# Mutating a minibinder against a bacterial UBC core domain-containing protein

Target sequence: MMKERMLKEIELLRAKYPNLQHGENYDWILIPDFPLPDGLNRKQTKLLFLIPSSYPHTAPDNFYVESGLKLSNDNPIQNYSEGAGVPLGGSWGCFSWHAEQWHPSSSTEEGDNLLSFMRSVKIRLRELG

Starting binder: MKLTPKEKRIEELLKKMLRLGEEVVEAIKRGEFPKEKKERIEAIMEEKLKNAKDIDDVAYIRAKHYAIMKTIEKALR

Backbone model:
Amino acid sequence: MMKERMLKEIELLRAKYPNLQHGENYDWILIPDFPLPDGLNRKQTKLLFLIPSSYPHTAPDNFYVESGLKLSNDNPIQNYSEGAGVPLGGSWGCFSWHAEQWHPSSSTEEGDNLLSFMRSVKIRLRELG
Amino acid sequence: MKLTPKEKRIEELLKKMLRLGEEVVEAIKRGEFPKEKKERIEAIMEEKLKNAKDIDDVAYIRAKHYAIMKTIEKALR
């Protein structure tokens, strides 16, 4: 994992998520106030994803929200499970989410990066509403 | 809320870029030089970037374009 790349991508993410937090070793990103669409039991959630040690060559895998997320209509959330363990501890639900085509570049101005990953997370959550 | 109208338009045009990229790769395998289809991929990318305001949309468009161009480069070798 390249520290310089992580600092640059985190700075870019903060333009959209100003309250973003990260691990000392850049092994996780937490957005404490990620907005949720209508139709869920919450208006916002903590949202967490882990950064693999081989990033950017390996995409982040899965993402996590505060435990207890539910659709207001009681239908199950697909590819979602409660009770996930993460390095931060606490109670989390896990969305099974995998990049199917991950093509990173040495430049953060092209290729896949944390911004393109977060866009896919945003779209996944909007589909729930 | 599902995808916004802008998000839907981005996805539809990116699907078109992907289809054109696949056509370019197949043409290269046949020994052809599909310059016009490559130029259309670039035009679609530029049009979408002109109208994108959200930094994650910009990153997504650039990542998809990069993936297509890398696939084309691989087919040319």
């Amino acid at each position: 994992m390249m520290k310089e790349r992580m600092l640059k991508e985190i700075e870019l993410l903060r333009a959209k998520y100003p309250n973003l937090q990260h691990g000392e070793n850049y092994d996780w990103i937490l957005i404490p106030d990620f907005p949720l669409p209508d139709g869920l039991n919450r208006k916002q959630t903590k949202l967490l994803f882990l950064i693999p040690s081989s990033y950017p060559h390996t995409a982040p895998d899965n993402f996590y929200v505060e435990s207890g997320l539910k659709l207001s209509n009681d239908n199950p959330i697909q590819n979602y499970s409660e009770g996930a363990g993460v390095p931060l501890g606490g109670s989390w639900g896990c969305f099974s989410w995998h990049a199917e085509q991950w093509h990173p570049s040495s430049s953060t101005e092209e290729g896949d990066n944390l911004l393109s990953f977060m866009r896919s997370v945003k779209i996944r959550l909007r589909e729930l509403g | 809320m599902k995808l916004t109208p802008k998000e839907k338009r981005i996805e539809e045009l990116l699907k078109k870029m992907l289809r054109l990229g696949e056509e370019v790769v197949e043409a290269i395998k046949r020994g052809e030089f599909p310059k016009e289809k490559k130029e259309r991929i670039e035009a679609i990318m530029e049009e979408k970037l002109k109208n994108a305001k959200d930094i994650d949309d910009v990153a997504y468009i650039r990542a998809k374009h990069y993936a297509i161009m890398k696939t084309i480069e691989k087919a040319l070798r």

Every structure here is a computed model, and every binding outcome is a prediction rather than a measurement.

## Asp56 to Glu, Arg62 to Met, Ala63 to His

Q: What do these mutations in the binder's helix 3 do?

A: They are predicted to weaken binding greatly. Originally, Asp56 forms salt bridges with target Lys16 and Lys122, Arg62 grazes a target loop, and Ala63 rests against that loop's Gly111 and Asp112. Histidine may crowd the loop, but no reliable complex emerges to check. The starting binder remains the current lead.

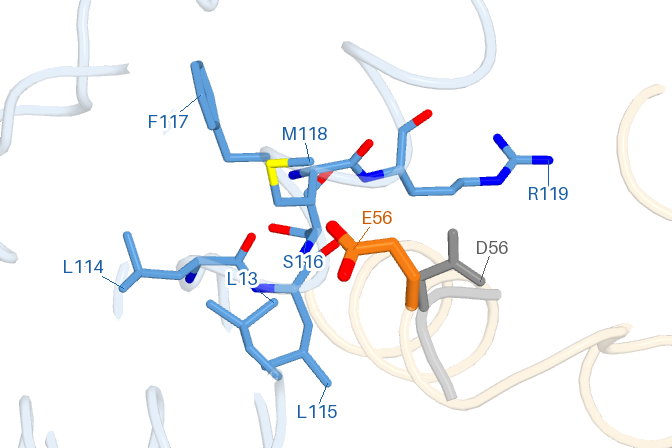
Asp56 to Glu overlaid on the starting pose near target Leu115 and Arg119, with the old side chain gray, the new orange and target residues blue. The close-ups each come from a single predicted structure, whose polar contacts are dashed; the text follows the consensus of the predictions, so the two can differ.

## Leu3 to Ile, Asp57 to Asn, Tyr60 to Asp, Tyr66 to Phe

Q: What if the N-terminal loop and helix 3 change together?

A: Predicted binding is much weaker, so the lead stays. There, Leu3 touches target Ile123, Tyr66 lies against target His103, and Asp57 and Tyr60 hold target Arg119 by charge and packing. Removing that charge and ring may matter, though the new arrangement is uncertain.

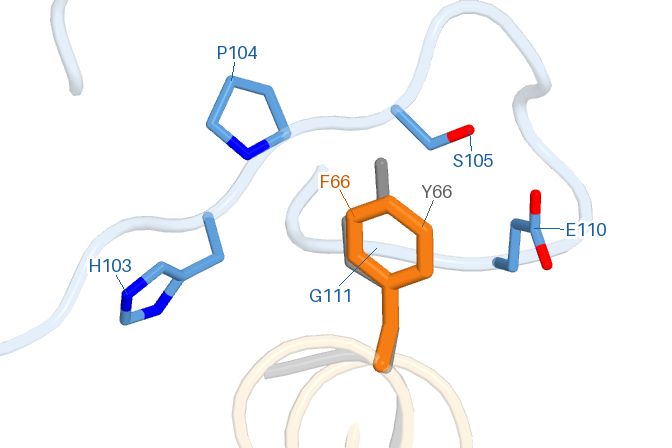
Tyr66 to Phe overlaid on the lead's pose, by target His103 and Glu110.

## Lys2 to Asn

Q: How does a neutral residue fare in this loop position?

A: Predicted binding is essentially unchanged. Lysine brushes target Arg126, Glu127 and Gly129, while asparagine settles against Gly129, apparently an even trade. The lead keeps lysine.

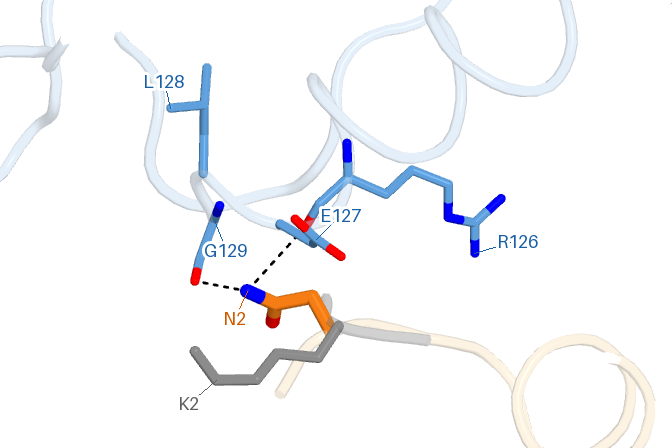
Lys2 to Asn beside target Arg126 through Gly129.

## Asp56 to Leu

Q: What happens when this helix 3 acid becomes hydrophobic?

A: The mutation is predicted to strengthen binding greatly. Aspartate's salt bridges to target Lys16 and Lys122 disappear, but leucine packs against both lysines, still touches Arg119, and adds target Tyr17, Leu115 and Met118. Lysine and arginine have hydrocarbon stems beneath their charged tips, so this site probably acts as a hydrophobic pocket. This design becomes the current lead.

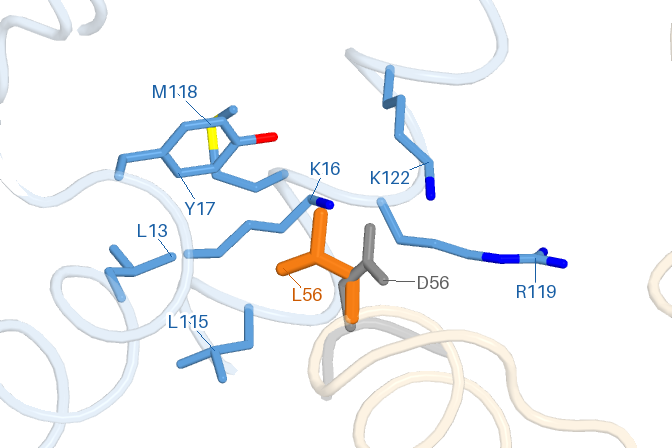
Asp56 to Leu among target Lys16, Tyr17, Leu115 and Met118.

## Ala67 to Gly

Q: What does removing one methyl group from helix 3 do?

A: Predicted binding is far weaker, and the lead is retained. Ala67 touches target His103, whereas the glycine design cannot be placed reliably. Glycine can loosen helices, but the contacts alone do not explain so large an effect.

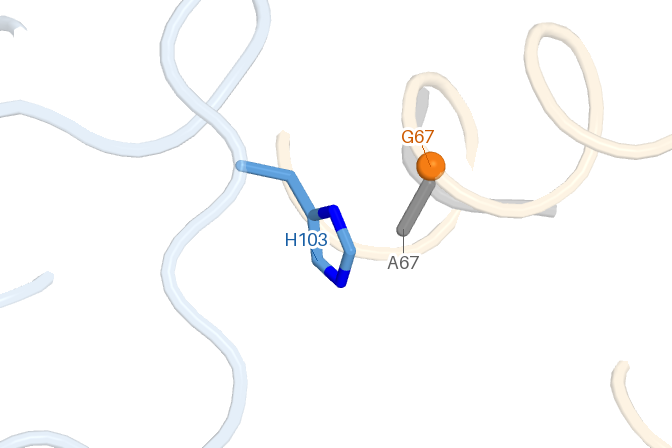
Ala67 to Gly overlaid on the lead's pose, by target His103.

## Lys2 to Met, Asp57 to Phe, Tyr60 to Glu

Q: How does this rearrangement of charges fare?

A: It is predicted to weaken binding sharply and is dropped. In the lead, Lys2 makes a backbone hydrogen bond to target Arg126, while Asp57 and Tyr60 engage target Arg119. The new contacts are unresolved, but disturbing Arg119's partners is again a plausible cause.

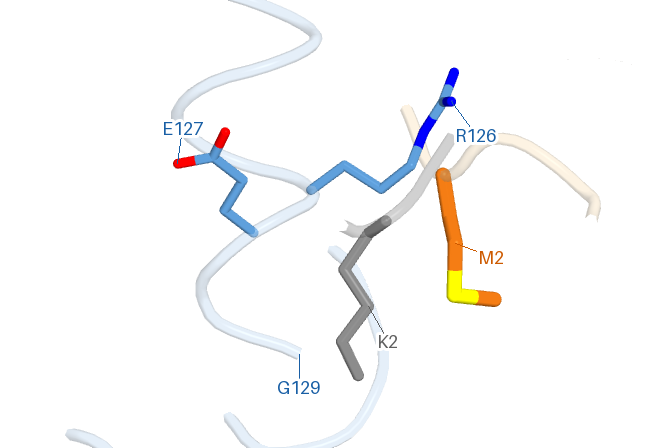
Lys2 to Met overlaid on the lead's pose, near target Arg126 and Glu127.

## Leu56 to Asp, Ala59 to Phe, Ala67 to Gly

Q: What comes of redistributing bulk along helix 3?

A: Predicted binding is weaker, so the lead stands. Asp56 regains its salt bridges but loses target Tyr17, Leu115 and Met118. Phe59 keeps alanine's contact with target Leu115 and adds Leu12, while Gly67 scarcely reaches target His103. Losing leucine's packing probably outweighs the gains, including a bridge from Asp57 to target Lys122.

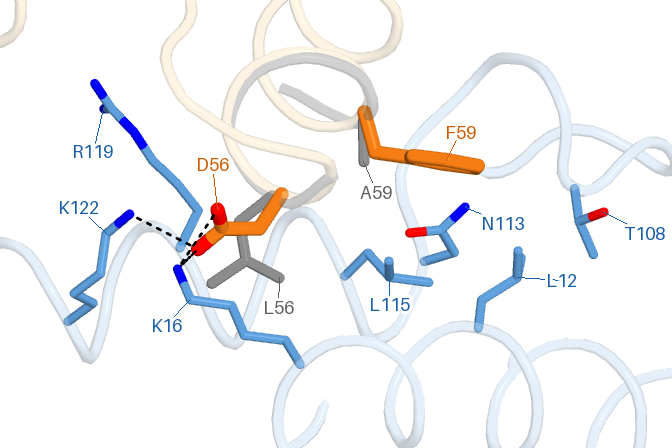
Leu56 to Asp and Ala59 to Phe near target Leu12, Lys16 and Leu115.

## Glu11 to Gly, Ala59 to Leu, Tyr60 to Phe, Ala67 to Tyr

Q: Suppose helix 1 loses a side chain while helix 3 gains bulk?

A: Binding is predicted to weaken greatly, and the design is discarded. Glycine cannot keep Glu11's salt bridge to target Arg119, which Tyr60 also touches. The replaced alanines sit against target Leu115 and His103, where crowding is possible. Without a dependable complex, the cause stays open.

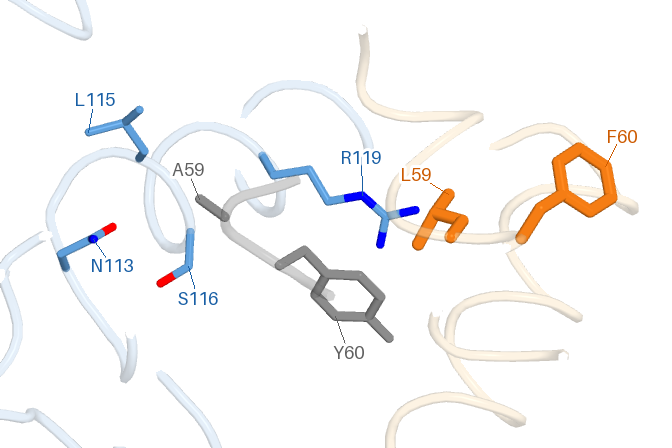
Ala59 to Leu and Tyr60 to Phe overlaid on the lead's pose, near target Leu115 and Arg119.

## Glu7 to Met

Q: What happens when this helix 1 acid becomes hydrophobic?

A: Predicted binding is much weaker, leaving the lead in place. Glu7 forms a salt bridge with target Arg126, which methionine cannot do. Although the mutant has no trustworthy placement, this single change suggests the charge pair matters.

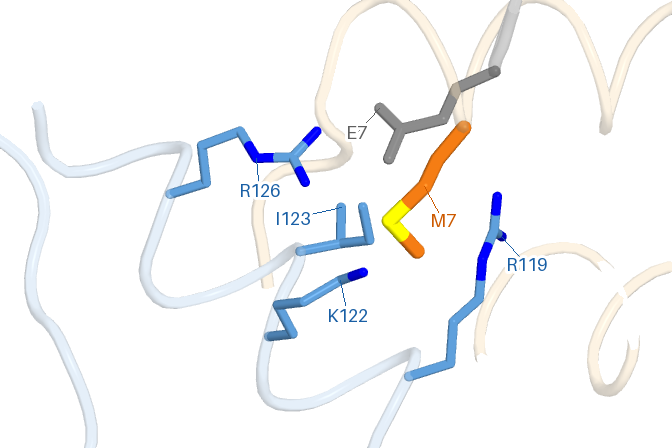
Glu7 to Met overlaid on the lead's pose, near target Ile123 and Arg126.

## Lys2 to Leu, Asp54 to Glu, Ala63 to Asp

Q: How do two loop mutations combine with a new acid in helix 3?

A: They are predicted to weaken binding severely and are not kept. In the lead, Lys2 contacts target Arg126, and Asp54 pairs with target Lys16 and Lys122. Ala63 meets target Asp112, which might repel another acid, though the mutant's contacts are unknown.

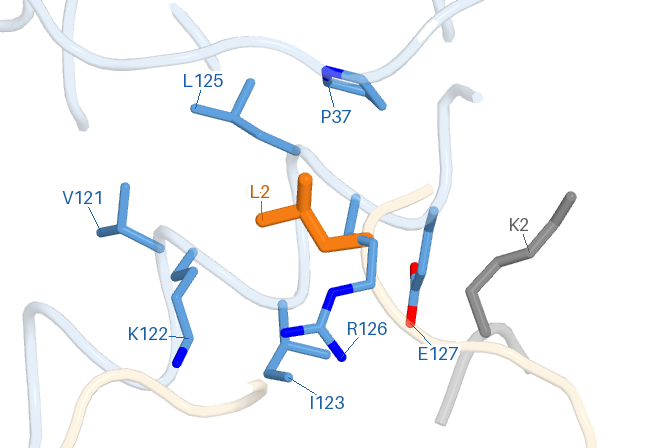
Lys2 to Leu overlaid on the lead's pose, near target Pro37 and Arg126.

## Lys2 to Arg, Arg62 to Glu, Tyr66 to Trp, Ala67 to Gln

Q: What about this set, mostly in helix 3?

A: Predicted binding is far weaker, and the lead holds. Lys2 lies against target Arg126, Arg62 near target Glu109 and Glu110, and Tyr66 and Ala67 against target His103. Glu62 could face repulsion and the larger residues could crowd His103, but the complex is too uncertain to tell.

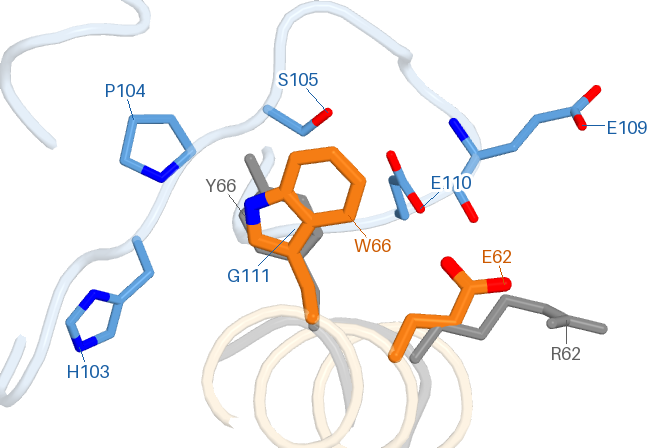
Tyr66 to Trp and Arg62 to Glu overlaid on the lead's pose, near target His103 and Glu110.

## Leu3 to Ile, Glu11 to Ala, Asp54 to Phe

Q: What if two acids turn nonpolar and a loop leucine changes shape?

A: The design is predicted to weaken binding greatly and is set aside. Leu3 normally touches target Ile123, Glu11 pairs with target Arg119, and Asp54 with target Lys16 and Lys122. No clear binding mode emerges, perhaps because those salt bridges cannot form.

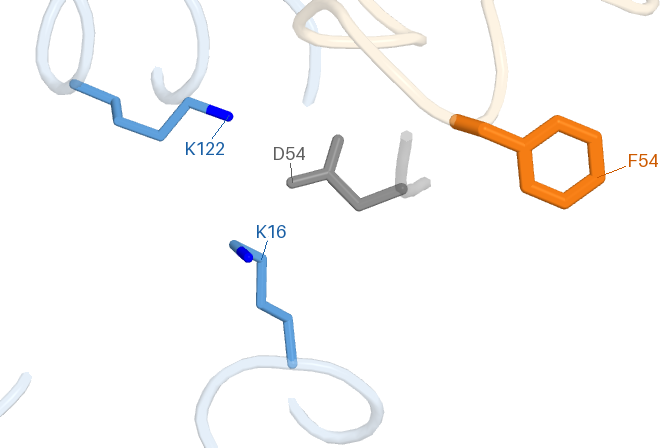
Asp54 to Phe overlaid on the lead's pose, by target Lys16 and Lys122.

## Lys2 to Asn, Glu7 to Asp, Ile55 to Glu, Ala67 to Gly

Q: How do these mutations across the N-terminal loop and helices 1 and 3 fare?

A: Predicted binding is stronger, making this the current lead. Asp7 preserves the bridge to target Arg126 and adds packing against Ile123. Leu3 gains target Arg126 and Glu127, and Tyr60 gains target Ser116.

Meanwhile, Asn2 loses the hydrogen bond to target Arg126, Glu55 gives up isoleucine's packing on target Leu12, Lys16 and Leu115, and Gly67 only grazes target His103. No single mutation can be credited, and glycine's cost when tried alone evidently depends on context.

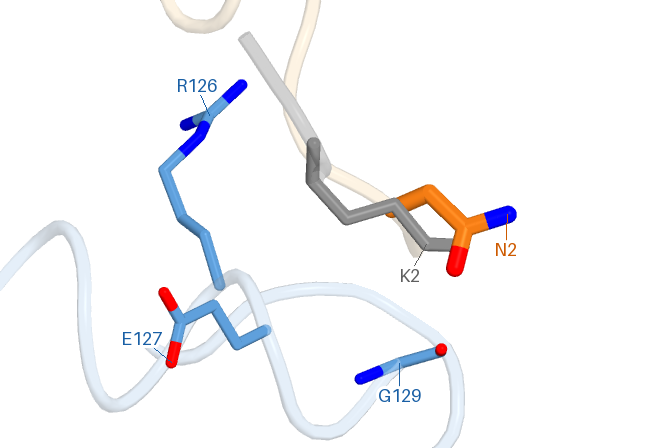
Lys2 to Asn near target Arg126, Glu127 and Gly129.

## Met1 to Ser, Glu11 to Gln, Glu22 to Arg

Q: What follows from changing the first residue and two helix 1 acids?

A: Together they are predicted to strengthen binding, and all are carried forward. Ser1 loses methionine's backbone hydrogen bond with target Gly129, Gln11 loses the bridge to target Arg119, and position 22 makes no lasting contact either way. Asp57 gains a bridge to target Lys122, but the contacts do not fully explain the improvement.

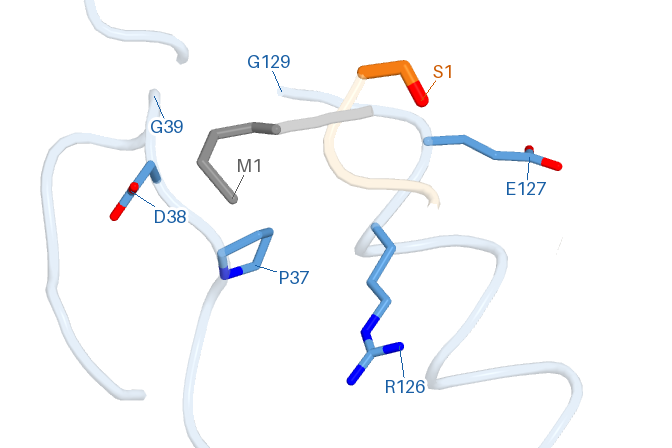
Met1 to Ser near target Pro37, Arg126 and Gly129.

## Thr71 to Asn

Q: What does this polar swap in helix 3 do?

A: Predicted binding stays about level, and the lead keeps threonine. Both residues only skim target His103. Asn2 gains a backbone hydrogen bond to target Arg126, without evident benefit.

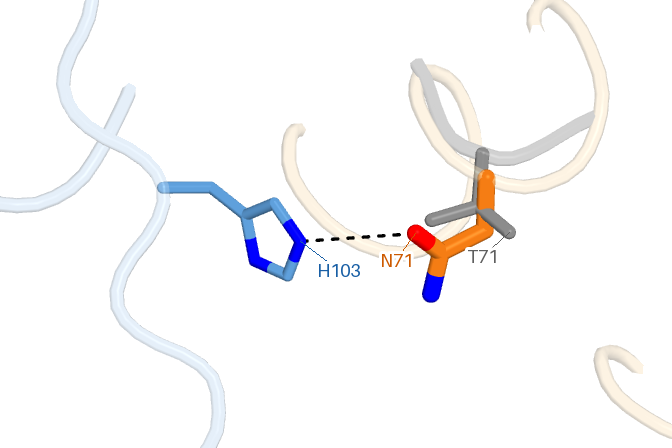
Thr71 to Asn beside target His103.

## Ser1 to Met, Asn2 to Gly, Asp7 to Glu, Lys53 to Glu

Q: How do three loop mutations combine with a longer acid in helix 1?

A: Binding is predicted to remain similar, so none is adopted. Glu53 removes a positive charge near target Arg126, Glu7 adds a bridge to target Lys122, and Gln11 gains a hydrogen bond to target Arg119. Gly2 loses asparagine's contacts with target Pro37 and Asp38, while position 1 stays peripheral. Gains and losses may cancel.

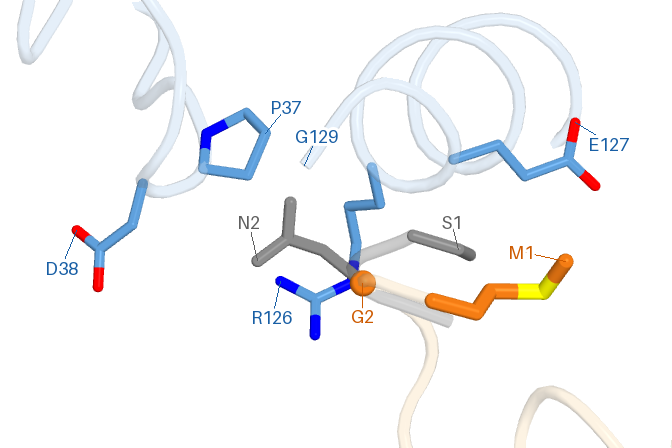
Asn2 to Gly and Ser1 to Met near target Pro37, Asp38 and Arg126.

## What the target wants

The best design carries Met1 to Ser, Lys2 to Asn, Glu7 to Asp, Glu11 to Gln, Glu22 to Arg, Ile55 to Glu, Asp56 to Leu and Ala67 to Gly. Its interface is confidently modeled, and its predicted binding is far stronger than at the start.

Final binder: SNLTPKDKRIQELLKKMLRLGREVVEAIKRGEFPKEKKERIEAIMEEKLKNAKDELDVAYIRAKHYGIMKTIEKALR

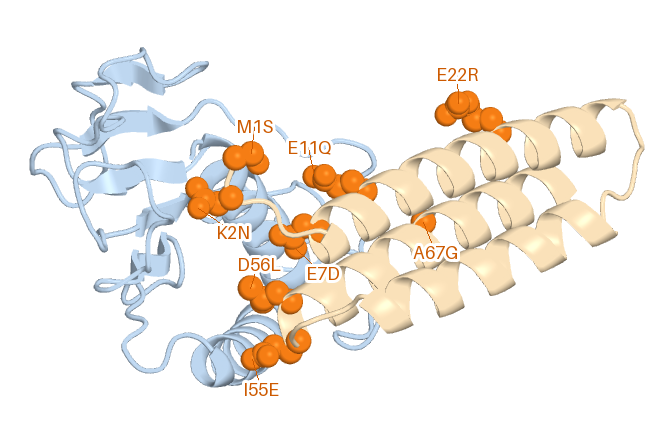
The final complex, with the target pale blue, the binder pale orange and mutated side chains as orange spheres.

The predictions most clearly favor leucine at binder position 56, against target Tyr17, Leu115 and Met118, and an acid at position 7, paired with target Arg126.

Less directly, they favor keeping Asp54 and Asp57 facing target Lys16, Arg119 and Lys122, hydrophobic Leu3 against target Ile123, and aromatic Tyr60 and Tyr66 against target Arg119 and His103, respectively. Small Ala63 fits beside target Asp112, which pairs with binder Lys64.

They argue against returning to aspartate at 56 or removing the acid at 7. Neutralizing 54 or 57, placing an acid at 60 and enlarging 63 also look unfavorable, though these were tried only alongside other mutations.